Engineer: The target is a transglycosylase from Clostridium, and the sequence may cover only one domain of it.
Target: MKVYCDKCNKEFEINLLVEKVKGDVRRVYFKCPGCNTKYTSYYLNNKIEQRQLKMQKLMSNSAKLYVGSEKYLKNIEKLKNLTEENRVDMKRLKEMFGE
The starting binder is an antibody Fv, with each chain numbered sequentially from its first residue.
Starting heavy and light chains: VH: EVQLQQSGAELVKPGASVKLSCKASGYDDEFDLLHWVKQRPGRGLEWIGRILPFFGLTKYNLKFKSKATLTVDKPSSTAYMQLSSLTSEDSAVYYCARDHVTKGHPFQYWGQGTTLTVSS VL: QAVVTQESALTTSPGETVTLTCRSSTGAVTDDHFANWVQEKPRHLFTGLIGGKGIRVPGVPARFSGSLIGNKAALTITGAQTEDEAIYFCALQDVSLHVFGGGTKLTVL

This is the structural model for those sequences.
């Protein structure tokens, strides 16, 4: 994914890096190769990562179901709920640890 | 309601690649599947594949697995289908169509179609 | 891969009841095939009519109904109208894959 730096206007490919912030909280970020400006993409913790793994398994299982079956619809509802939980938790981490 | 706006007609040479687009507007549930469908005169409809936009998860008709690549750009609510190694057999009208998954209505909303002409 | 077969053409008159059918080469069509029906009108105007298990898409006239009759999916138009002249496609699911029939051209005279 190509972007432009808003400080030095250099075009570059995003390369995501990870750093520990506090406890199990990690920051996912990238840097402009021209001026080293740091851009935070999102925050993670162990609970968020565990939900991402659960969502991946639900997606894989749902791909094996008839679309519109009761089990398919239940899996989509679970996916929506897990996605909302992660959105709320990522927003909370950004508010707590945002730069 | 979802509205699907497809890209304009394409005229391309054999052997080339093309990337068709399908932009969703209005209420759009990223957990509803987006399908791509091929129509040639007298040959009915062929299902090419689908994508789950939120995760980019694809499924393809085996006939099209080496021909078509489905992607989505979530910020713009735009789906893409790339067709490679084009031949005259790829000349068709291509549609995107959207499910309403919570209501069990596959292919509920359709785009207007994109005409692809492959000629030497 | 399954082959889905529909009548190529049917003719009816205004006010008549007409039934279009959809058959699978692999056996009887059941609720698990999630048969659905799509209407094509001139200038490539496609709209969904009937979803799986005969669920009508909101806004579709009540004269359209989907069912299973014998080993086939069926679309019944009760009291056909001249505006129903169109091509009707069925689609069946085959474990997360979709197969369209060849379409039925309905003429209303």
């Amino acid at each position: 994914m190509k972007v432009y730096c808003d400080k030095c206007n250099k075009e570059f490919e995003i390369n995501l890096l990870v750093e520990k912030v506090k406890g199990d909280v990690r920051r996912v970020y990238f840097k402009c190769p021209g001026c080293n400006t740091k851009y935070t993409s999102y925050y993670l913790n162990n609970k968020i990562e565990q939900r991402q793994l659960k969502m991946q398994k639900l997606m894989s299982n749902s791909a094996k179901l008839y679309v519109g079956s009761e089990k398919y619809l239940k899996n989509i509802e679970k996916l929506k709920n897990l996605t909302e939980e992660n959105r709320v938790d990522m927003k909370r981490l950004k508010e707590m640890f945002g730069e | 309601e979802v509205q699907l706006q497809q890209s304009g007609a394409e005229l391309v040479k054999p052997g080339a690649s093309v990337k068709l687009s399908c932009k969703a507007s209005g209420y759009d549930d990223e957990f509803d599947l987006l399908h791509w469908v091929k129509q040639r005169p007298g040959r009915g409809l062929e299902w090419i594949g689908r994508i789950l936009p939120f995760f980019g998860l694809t499924k393809y008709n085996l006939k099209f697995k080496s021909k078509a690549t489905l992607t989505v750009d979530k910020p713009s609510s735009t789906a893409y289908m790339q067709l490679s190694s084009l031949t005259s057999e790829d000349s068709a009208v291509y549609y995107c169509a959207r499910d309403h998954v919570t209501k069990g209505h596959p292919f509920q909303y359709w785009g207007q179609g994109t005409t692809l002409t492959v000629s030497s | 891969q399954a082959v889905v077969t529909q009548e190529s053409a049917l003719t009816t008159s205004p006010g008549e009841t007409v039934t279009l059918t959809c058959r699978s080469s692999t056996g009887a069509v059941t609720d698990d095939h999630f048969a659905n029906w799509v209407q094509e009108k001139p200038r490539h105007l496609f709209t969904g009519l009937i979803g799986g298990k005969g669920i009508r898409v909101p806004g579709v006239p009540a004269r359209f109904s989907g069912s299973l009759i014998g080993n086939k999916a069926a679309l019944t138009i009760t009291g056909a109208q001249t505006e129903d002249e169109a091509i009707y496609f069925c689609a069946l699911q085959d474990v997360s894959l979709h197969v369209f029939g060849g379409g039925t051209k309905l003429t209303v005279l």
Every structure and every binding outcome discussed here is a computer prediction; nothing was measured at the bench.

Engineer: Trial 1 combines heavy-chain F31L/R50K with light-chain S96T. Would you expect it to help this binder engage the target?

Analyst: No, it is predicted to hinder engagement, so the incumbent stays. In CDR-H1, heavy-chain Phe31 lies against the target's Leu79, Lys80 and Thr83. Heavy-chain Arg50, in CDR-H2, only grazes Ala63 and Val67, while the side chain of light-chain Ser96, in CDR-L3, hydrogen-bonds to the backbone of Ala63. The model can't place the replacements reliably, so contacts don't explain the drop. Losing the aromatic ring at position 31 is one possible cause.

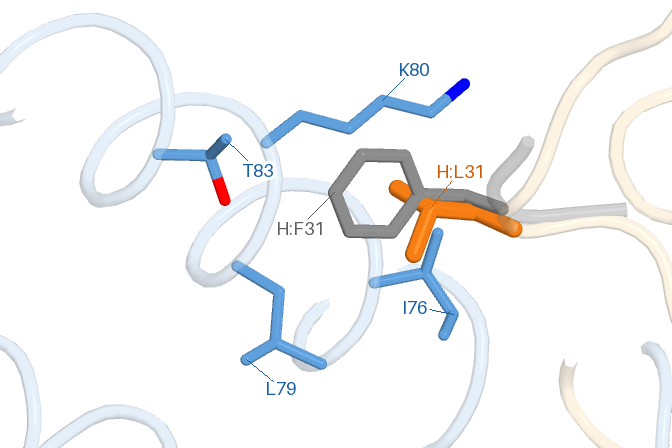
Heavy-chain F31L, with the old side chain in gray, the new one in orange and the target's Ile76, Leu79, Lys80 and Thr83 in blue. Only one of the repeated predictions is pictured each time, with dashes for its possible hydrogen bonds; some don't hold up in repeat predictions, and the text doesn't count them.

Engineer: Trial 2 is heavy-chain F31Y/L57I/G104L/P106N. What's the effect on predicted binding?

Analyst: Positive, and by a wide predicted margin; all four substitutions carry forward. Tyr31 now rests on the target's Leu73 and Ile76 and hydrogen-bonds to Glu77. In CDR-H2, Ile57 keeps Leu57's contact with Met59 and adds Ala63. Positions 104 and 106, in CDR-H3, have no steady contact before or after. The wider interface shifts too: heavy-chain Asp29 loses its salt bridge with Lys80, while Glu30 settles against that lysine. Tyrosine keeps the ring and adds a polar hydroxyl, which may help, but the four changes can't be separated.

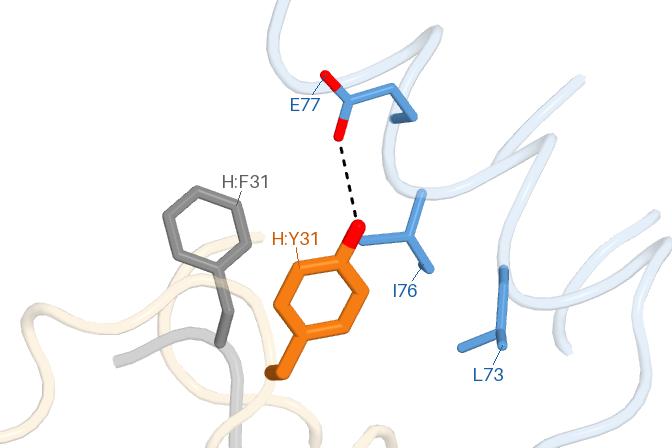
Heavy-chain F31Y, with the old binder laid onto the new pose, near the target's Leu73, Ile76 and Glu77.

Engineer: Trial 3 is heavy-chain L33A/F55Y/T102R. Judge the variant: does predicted binding to the target drop?

Analyst: Yes, it drops sharply in the predictions, and the incumbent stays. Before the change, CDR-H1 Leu33 brushes the target's Val67, CDR-H2 Phe55 sits on Leu79 and Lys80, and CDR-H3 Thr102 brushes Leu73. None of the new side chains gets a trustworthy position, so the cause stays open. Alanine's loss of greasy bulk at 33 is one candidate.

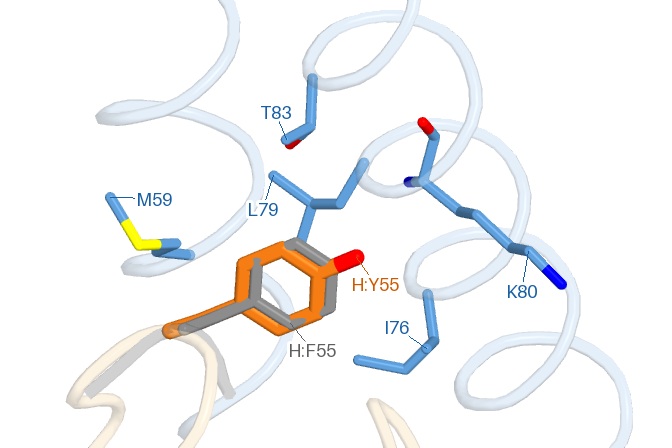
Heavy-chain F55Y near the target's Met59, Ile76, Leu79, Lys80 and Thr83.

Engineer: Trial 4 joins heavy-chain F55L/V101R to light-chain V95A. If it were made, would you call the result a stronger or weaker binder?

Analyst: Weaker, by a large predicted margin, so nothing is carried forward. Leu55 still touches the target's Leu79 and gains Met59, but gives up Lys80. In CDR-H3, Val101 sits on Val67 and Tyr72, whereas Arg101 finds no steady partner. In CDR-L3, Ala95 keeps the backbone hydrogen bond to Tyr66 but loses valine's side-chain packing there. A long, charged arginine is probably a poor substitute for a compact, greasy valine, though the trial doesn't isolate it.

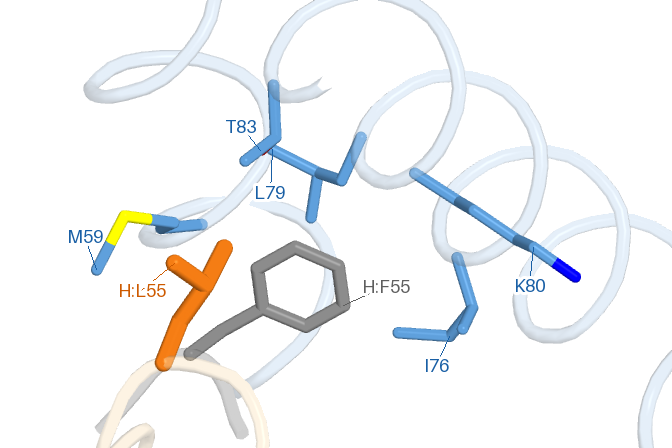
Heavy-chain F55L near the target's Met59, Ile76, Leu79, Lys80 and Thr83.

Engineer: Trial 5 puts heavy-chain T102F together with light-chain H33W/S96W. Would you expect it to help this binder engage the target?

Analyst: No, it is predicted to hinder engagement severely, and the incumbent is unchanged. Heavy-chain Thr102 and CDR-L1 His33 make only light contact, with the target's Leu73 and Tyr66 respectively. Light-chain Ser96 does more, hydrogen-bonding to the backbone of Ala63 and resting on Lys64. The three new aromatics have no dependable placement. Their sheer size may be hard to accommodate, but that is a guess.

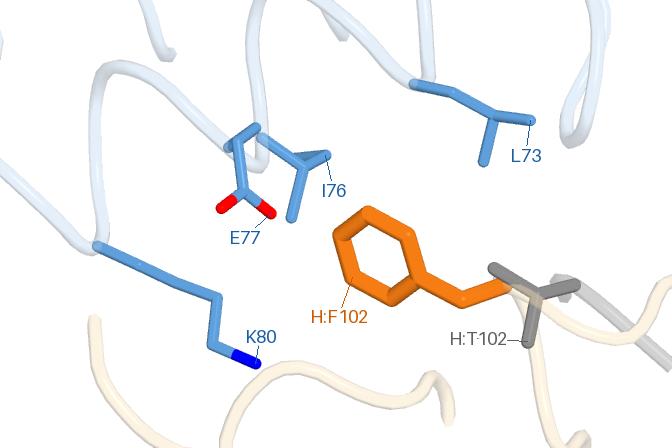
Heavy-chain T102F near the target's Leu73, Ile76, Glu77 and Lys80.

Engineer: Trial 6 is heavy-chain V101A/T102K with light-chain S96A. What's the effect on predicted binding?

Analyst: Positive. The predicted gain is clear, and all three substitutions join the incumbent. Ala101 keeps the target's Tyr72 but gives up Val67, which heavy-chain Leu33 now covers. Lys102 rests on Leu73, where threonine only brushed it. Light-chain Ala96 loses serine's hydrogen bond to Ala63 yet sits against Lys64 and Leu65. Lysine's long carbon chain may suit Leu73, though the trial doesn't show which change matters most.

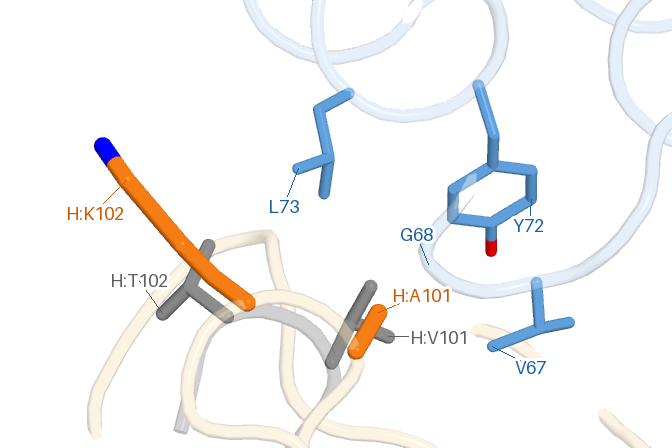
Heavy-chain V101A/T102K near the target's Val67, Gly68, Tyr72 and Leu73.

Engineer: Trial 7 pairs heavy-chain T58L with light-chain Q93F/V95M/A96F. Judge the variant: does predicted binding to the target drop?

Analyst: Yes, it drops in the predictions, and the incumbent stays. The side chain of CDR-L3 Gln93 hydrogen-bonds to the backbone of the target's Val67 and packs against Val67 and Tyr66. Phe93 touches Leu65 and Tyr66 instead. Met95 loses the backbone hydrogen bond to Tyr66, and Phe96 keeps Lys64 but not Leu65. CDR-H2 Leu58 grazes Ala63, just as threonine did. Phenylalanine's side chain can't form glutamine's hydrogen bond, which may account for part of the loss.

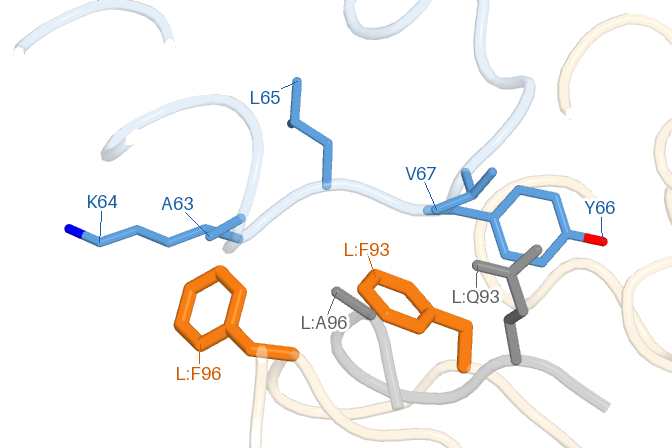
Light-chain Q93F/A96F near the target's Ala63, Lys64, Leu65, Tyr66 and Val67.

Engineer: Trial 8 is heavy-chain L52K/F55W plus light-chain D32G. If it were made, would you call the result a stronger or weaker binder?

Analyst: Weaker, and far weaker by prediction; the incumbent holds. This is surprising at first sight. In CDR-H2, Lys52 keeps leucine's contact with the target's Ile76 and adds a hydrogen bond to Tyr72. Trp55 touches Met59, Ile76, Leu79 and Lys80 and hydrogen-bonds to Thr83. CDR-L1 Gly32 grazes Tyr66, as aspartate did. However, heavy-chain Glu30 loses its salt bridge with Lys80, and that lost charge pairing may outweigh the new contacts.

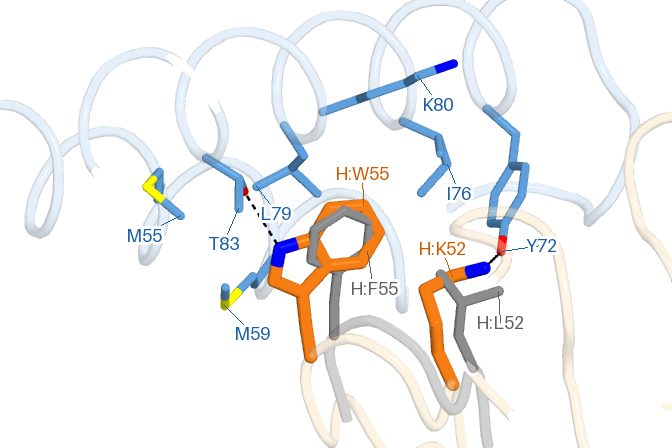
Heavy-chain L52K/F55W near the target's Met55, Met59, Tyr72, Ile76, Leu79, Lys80 and Thr83.

Engineer: Trial 9 takes heavy-chain Y31N/L104S and light-chain Q93V. Would you expect it to help this binder engage the target?

Analyst: No, it is predicted to hinder engagement badly, so the incumbent remains. Tyr31 packs firmly on the target's Leu73 and Ile76; Asn31 merely skims them. Ser104 loses leucine's faint touch on Gly68. Light-chain Val93 stays on Tyr66 but gives up Val67, including the hydrogen bond to its backbone. Asparagine is small and polar, with no ring to cover the greasy pair, a likely part of the problem.

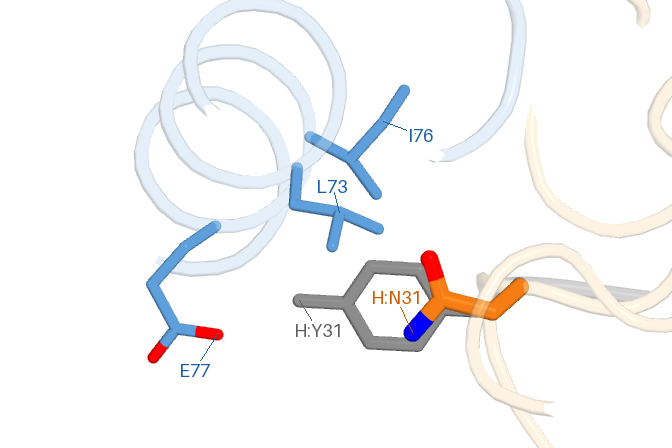
Heavy-chain Y31N near the target's Leu73, Ile76 and Glu77.

Engineer: Trial 10 is heavy-chain Y31A/R50Y/I57R with light-chain Q93R. What's the effect on predicted binding?

Analyst: Negative, to a large predicted degree, and the incumbent stands. The replaced residues all have work to do: Tyr31 on the target's Leu73 and Ile76, Arg50 on Val67, Ile57 on Met59 and Ala63, and light-chain Gln93 on Tyr66 and Val67. The new side chains can't be positioned with confidence. Arginine at 57 would bring charge to a greasy patch, a plausible but unproven cause.

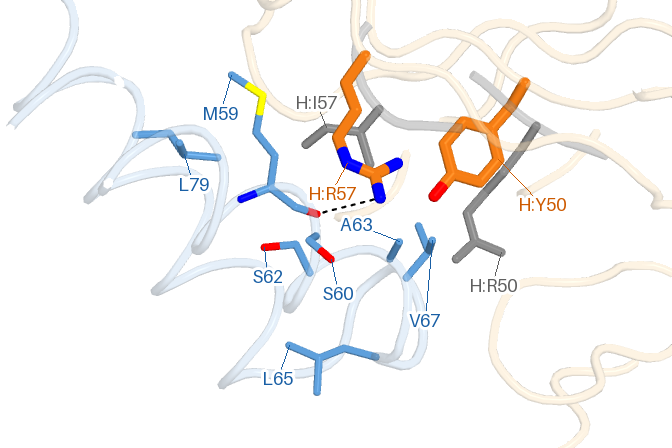
Heavy-chain R50Y/I57R near the target's Met59, Ser60, Ser62, Ala63, Leu65, Val67 and Leu79.

Engineer: Trial 11 is heavy-chain E30D/Y31V/L52V. Judge the variant: does predicted binding to the target drop?

Analyst: Yes, it drops in the predictions, and the incumbent is kept. Glu30 packs on the target's Ile76 and Lys80 and forms a salt bridge with the lysine; Asp30 only grazes Lys80. Val31 loses tyrosine's hold on Leu73 and Ile76. Val52 trades leucine's packing on Ile76 for a faint touch on Tyr72. All three replacements are smaller, so lost reach is a reasonable shared explanation.

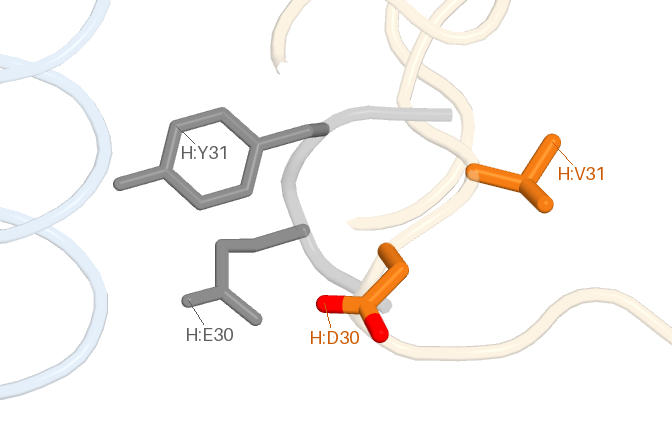
Heavy-chain E30D/Y31V, with the old binder laid onto the new pose and no target residue close enough to be drawn.

Engineer: Trial 12 sets heavy-chain L52I/T58I alongside light-chain D94F/A96V. If it were made, would you call the result a stronger or weaker binder?

Analyst: Weaker, by a wide predicted margin, leaving the incumbent in place. Ile52 moves from the target's Ile76 to Tyr72. The other three barely alter their own contacts: Ile58 grazes Ala63, light-chain Phe94 grazes Tyr66, and Val96 rests on Lys64 and Leu65. Elsewhere, heavy-chain Glu30 loses its salt bridge with Lys80, which may contribute, though the contacts explain this result only partly.

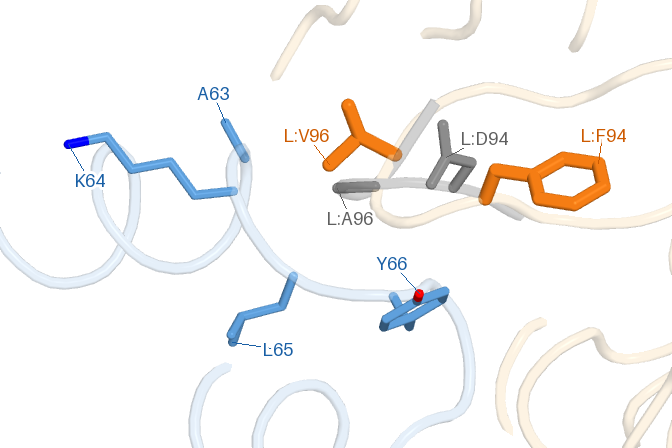
Light-chain D94F/A96V near the target's Ala63, Lys64, Leu65 and Tyr66.

Engineer: Trial 13 is heavy-chain R50L with light-chain D32F/F34Q. Would you expect it to help this binder engage the target?

Analyst: No, it is predicted to hinder engagement strongly, and nothing carries over. CDR-L1 Phe34 packs on the target's Tyr66, Gly68 and Ser69; Gln34 swaps all that for a hydrogen bond to the backbone of Val67. Leu50 only skims Val67, where arginine packed, and light-chain Phe32 grazes Tyr66 much as aspartate did. Glutamine has no aromatic ring to cover Tyr66, one likely cost among several changes.

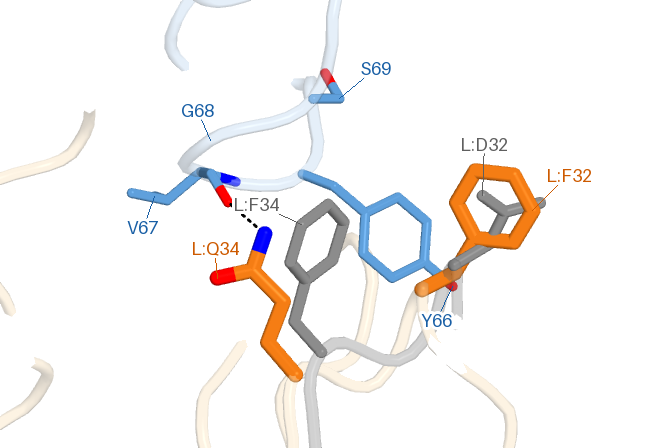
Light-chain D32F/F34Q near the target's Tyr66, Val67, Gly68 and Ser69.

Engineer: Trial 14 is heavy-chain F54E/T58I plus light-chain H33N. What's the effect on predicted binding?

Analyst: Positive. The predicted improvement is clear, and this becomes the incumbent. Yet the changed residues hardly touch the target: positions 54 and 33 have no steady contact before or after, and Ile58 grazes Ala63 as threonine did. The gains appear at their neighbors. Heavy-chain Arg50 hydrogen-bonds to the backbone of Leu65, Phe55 reaches Met59, and Ile57 reaches Ser62. Any benefit is therefore probably indirect, and no single substitution can claim it.

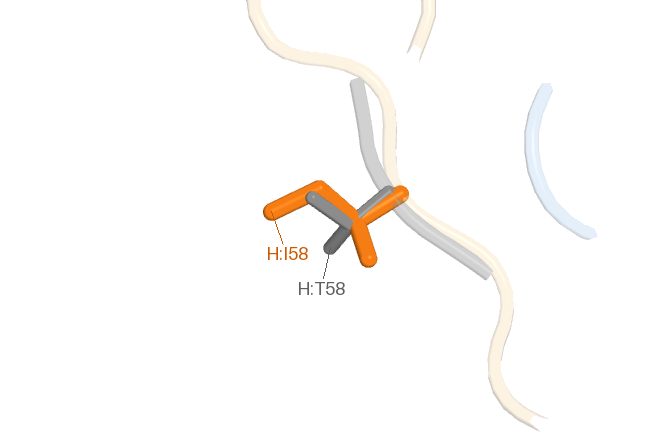
Heavy-chain T58I, with no target residue close enough to be drawn.

Engineer: Trial 15 is heavy-chain L52Q/I58F with light-chain Q93L. Judge the variant: does predicted binding to the target drop?

Analyst: Yes, it drops steeply in the predictions, and the incumbent stays. Gln52 only skims the target's Tyr72 and Ile76, where leucine packed on the isoleucine. Phe58 grazes Ala63, no better than Ile58. Light-chain Leu93 holds Tyr66 but loses Val67 and the hydrogen bond to its backbone. Leucine's side chain can't form that bond, which may be part of the cost.

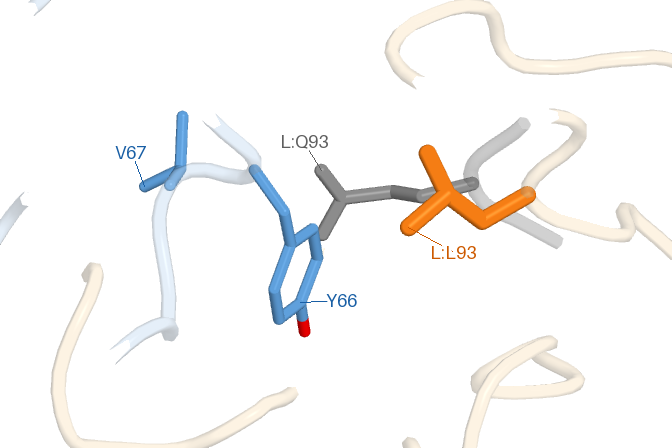
Light-chain Q93L near the target's Tyr66 and Val67.

Engineer: Trial 16 combines heavy-chain L33I/L52F with light-chain V95G. If it were made, would you call the result a stronger or weaker binder?

Analyst: Weaker, with a large predicted loss; the incumbent is untouched. Ile33 only brushes the target's Val67 and Tyr72, where leucine packed on Val67. Phe52 still rests on Ile76, and light-chain Gly95 keeps the backbone hydrogen bond to Tyr66. Nearby, Tyr31 gains hydrogen bonds to Glu77 and Lys80 but leaves Leu73. The bulkier ring at 52 may disturb its neighbors, though the contacts don't settle it.

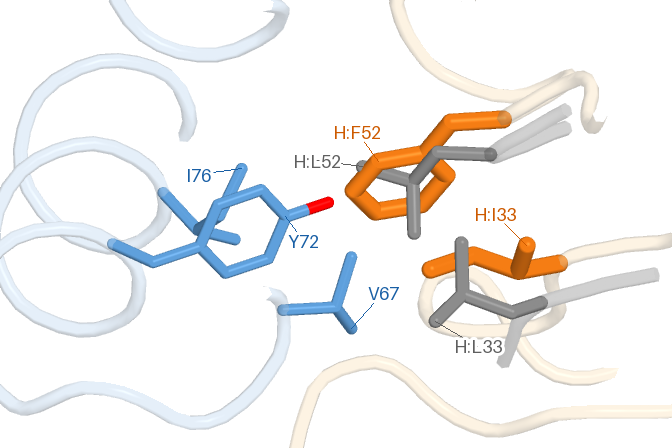
Heavy-chain L33I/L52F near the target's Val67, Tyr72 and Ile76.

Engineer: Trial 17 is heavy-chain D99G/H105Y with light-chain G54N. Would you expect it to help this binder engage the target?

Analyst: No, predicted engagement seems essentially unaffected, and the incumbent is retained. None of these positions, in CDR-H3 and CDR-L2, has steady contact with the target before or after. Heavy-chain Leu104 picks up Gly68, without a visible benefit. Distance from the target probably explains the tolerance.

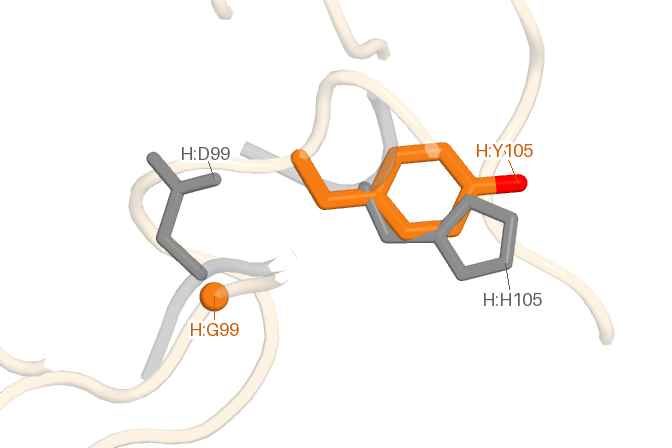
Heavy-chain D99G/H105Y, with no target residue close enough to be drawn.

Engineer: Trial 18 is heavy-chain L33E/R50K/A101Q. What's the effect on predicted binding?

Analyst: Negative, and heavily so by prediction; the incumbent survives. Leu33 packs on the target's Val67, Arg50 packs there too and hydrogen-bonds to the backbone of Leu65, and Ala101 sits on Tyr72. No replacement has a reliable pose. Glutamate at 33 would set a charge against greasy Val67, a reasonable suspicion rather than a demonstrated cause.

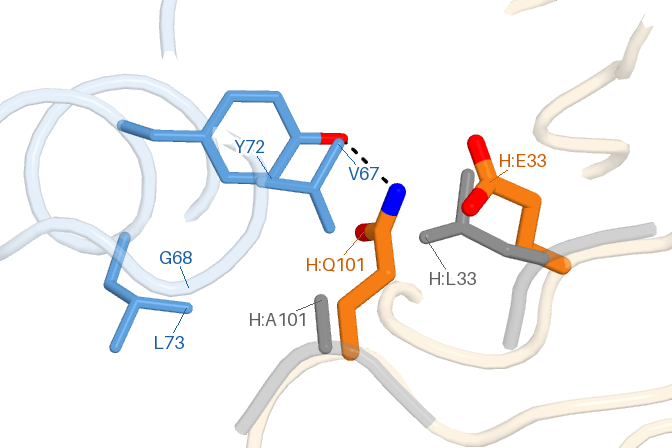
Heavy-chain L33E/A101Q near the target's Val67, Gly68, Tyr72 and Leu73.

Engineer: Which design finishes as the best overall?

Analyst: The one from trial 14, predicted to bind far better than the start, with moderate confidence in its modelled interface. It carries heavy-chain F31Y/F54E/L57I/T58I/V101A/T102K/G104L/P106N and light-chain H33N/S96A.
Final heavy and light chains: VH: EVQLQQSGAELVKPGASVKLSCKASGYDDEYDLLHWVKQRPGRGLEWIGRILPEFGIIKYNLKFKSKATLTVDKPSSTAYMQLSSLTSEDSAVYYCARDHAKKLHNFQYWGQGTTLTVSS VL: QAVVTQESALTTSPGETVTLTCRSSTGAVTDDNFANWVQEKPRHLFTGLIGGKGIRVPGVPARFSGSLIGNKAALTITGAQTEDEAIYFCALQDVALHVFGGGTKLTVL

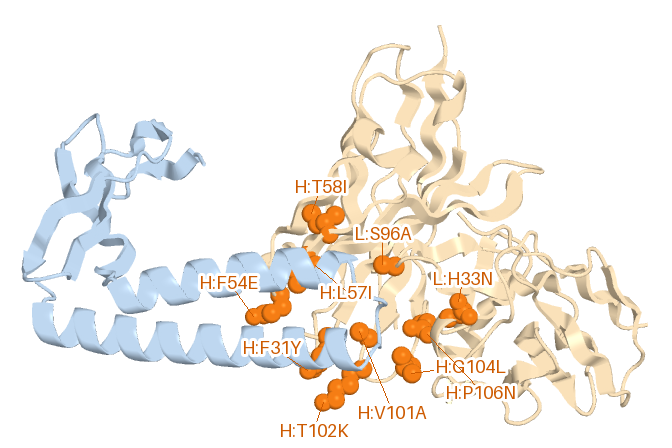
The whole final complex, with the target in pale blue, the binder in pale orange and the side chains that differ from the start as orange spheres.

Engineer: So what does this target want from a binder?

Analyst: The predictions favor a greasy, closely fitted heavy-chain surface with a few well-placed polar groups. Tyrosine suits position 31, over Leu73 and Ile76; leucine, asparagine, alanine and valine there all appear in weaker variants. Leu33, Leu52 and Phe55 look best left alone, since even similar greasy replacements come with losses. Position 57 favors isoleucine near Met59 and Ala63, not arginine. Glu30 is worth keeping for its salt bridge with Lys80, and Arg50 for Val67 and the backbone of Leu65.

In CDR-H3, position 101 favors a small residue against Tyr72, with arginine and glutamine both in poor company. Lysine at 102 fits beside Leu73.

On the light chain, the predictions favor Phe34 on Tyr66 and Gln93 at Val67. Val95 also seems worth keeping, because alanine and glycine preserve its backbone hydrogen bond yet still sit in weaker variants. Position 96 favors small alanine over threonine, valine or large aromatics.

What to avoid is charge against the greasy patches, extra bulk in fitted spots, and counting new contacts as proof of gain. Most of these substitutions were tried in groups, so each lesson is a lead to test singly, not a settled rule.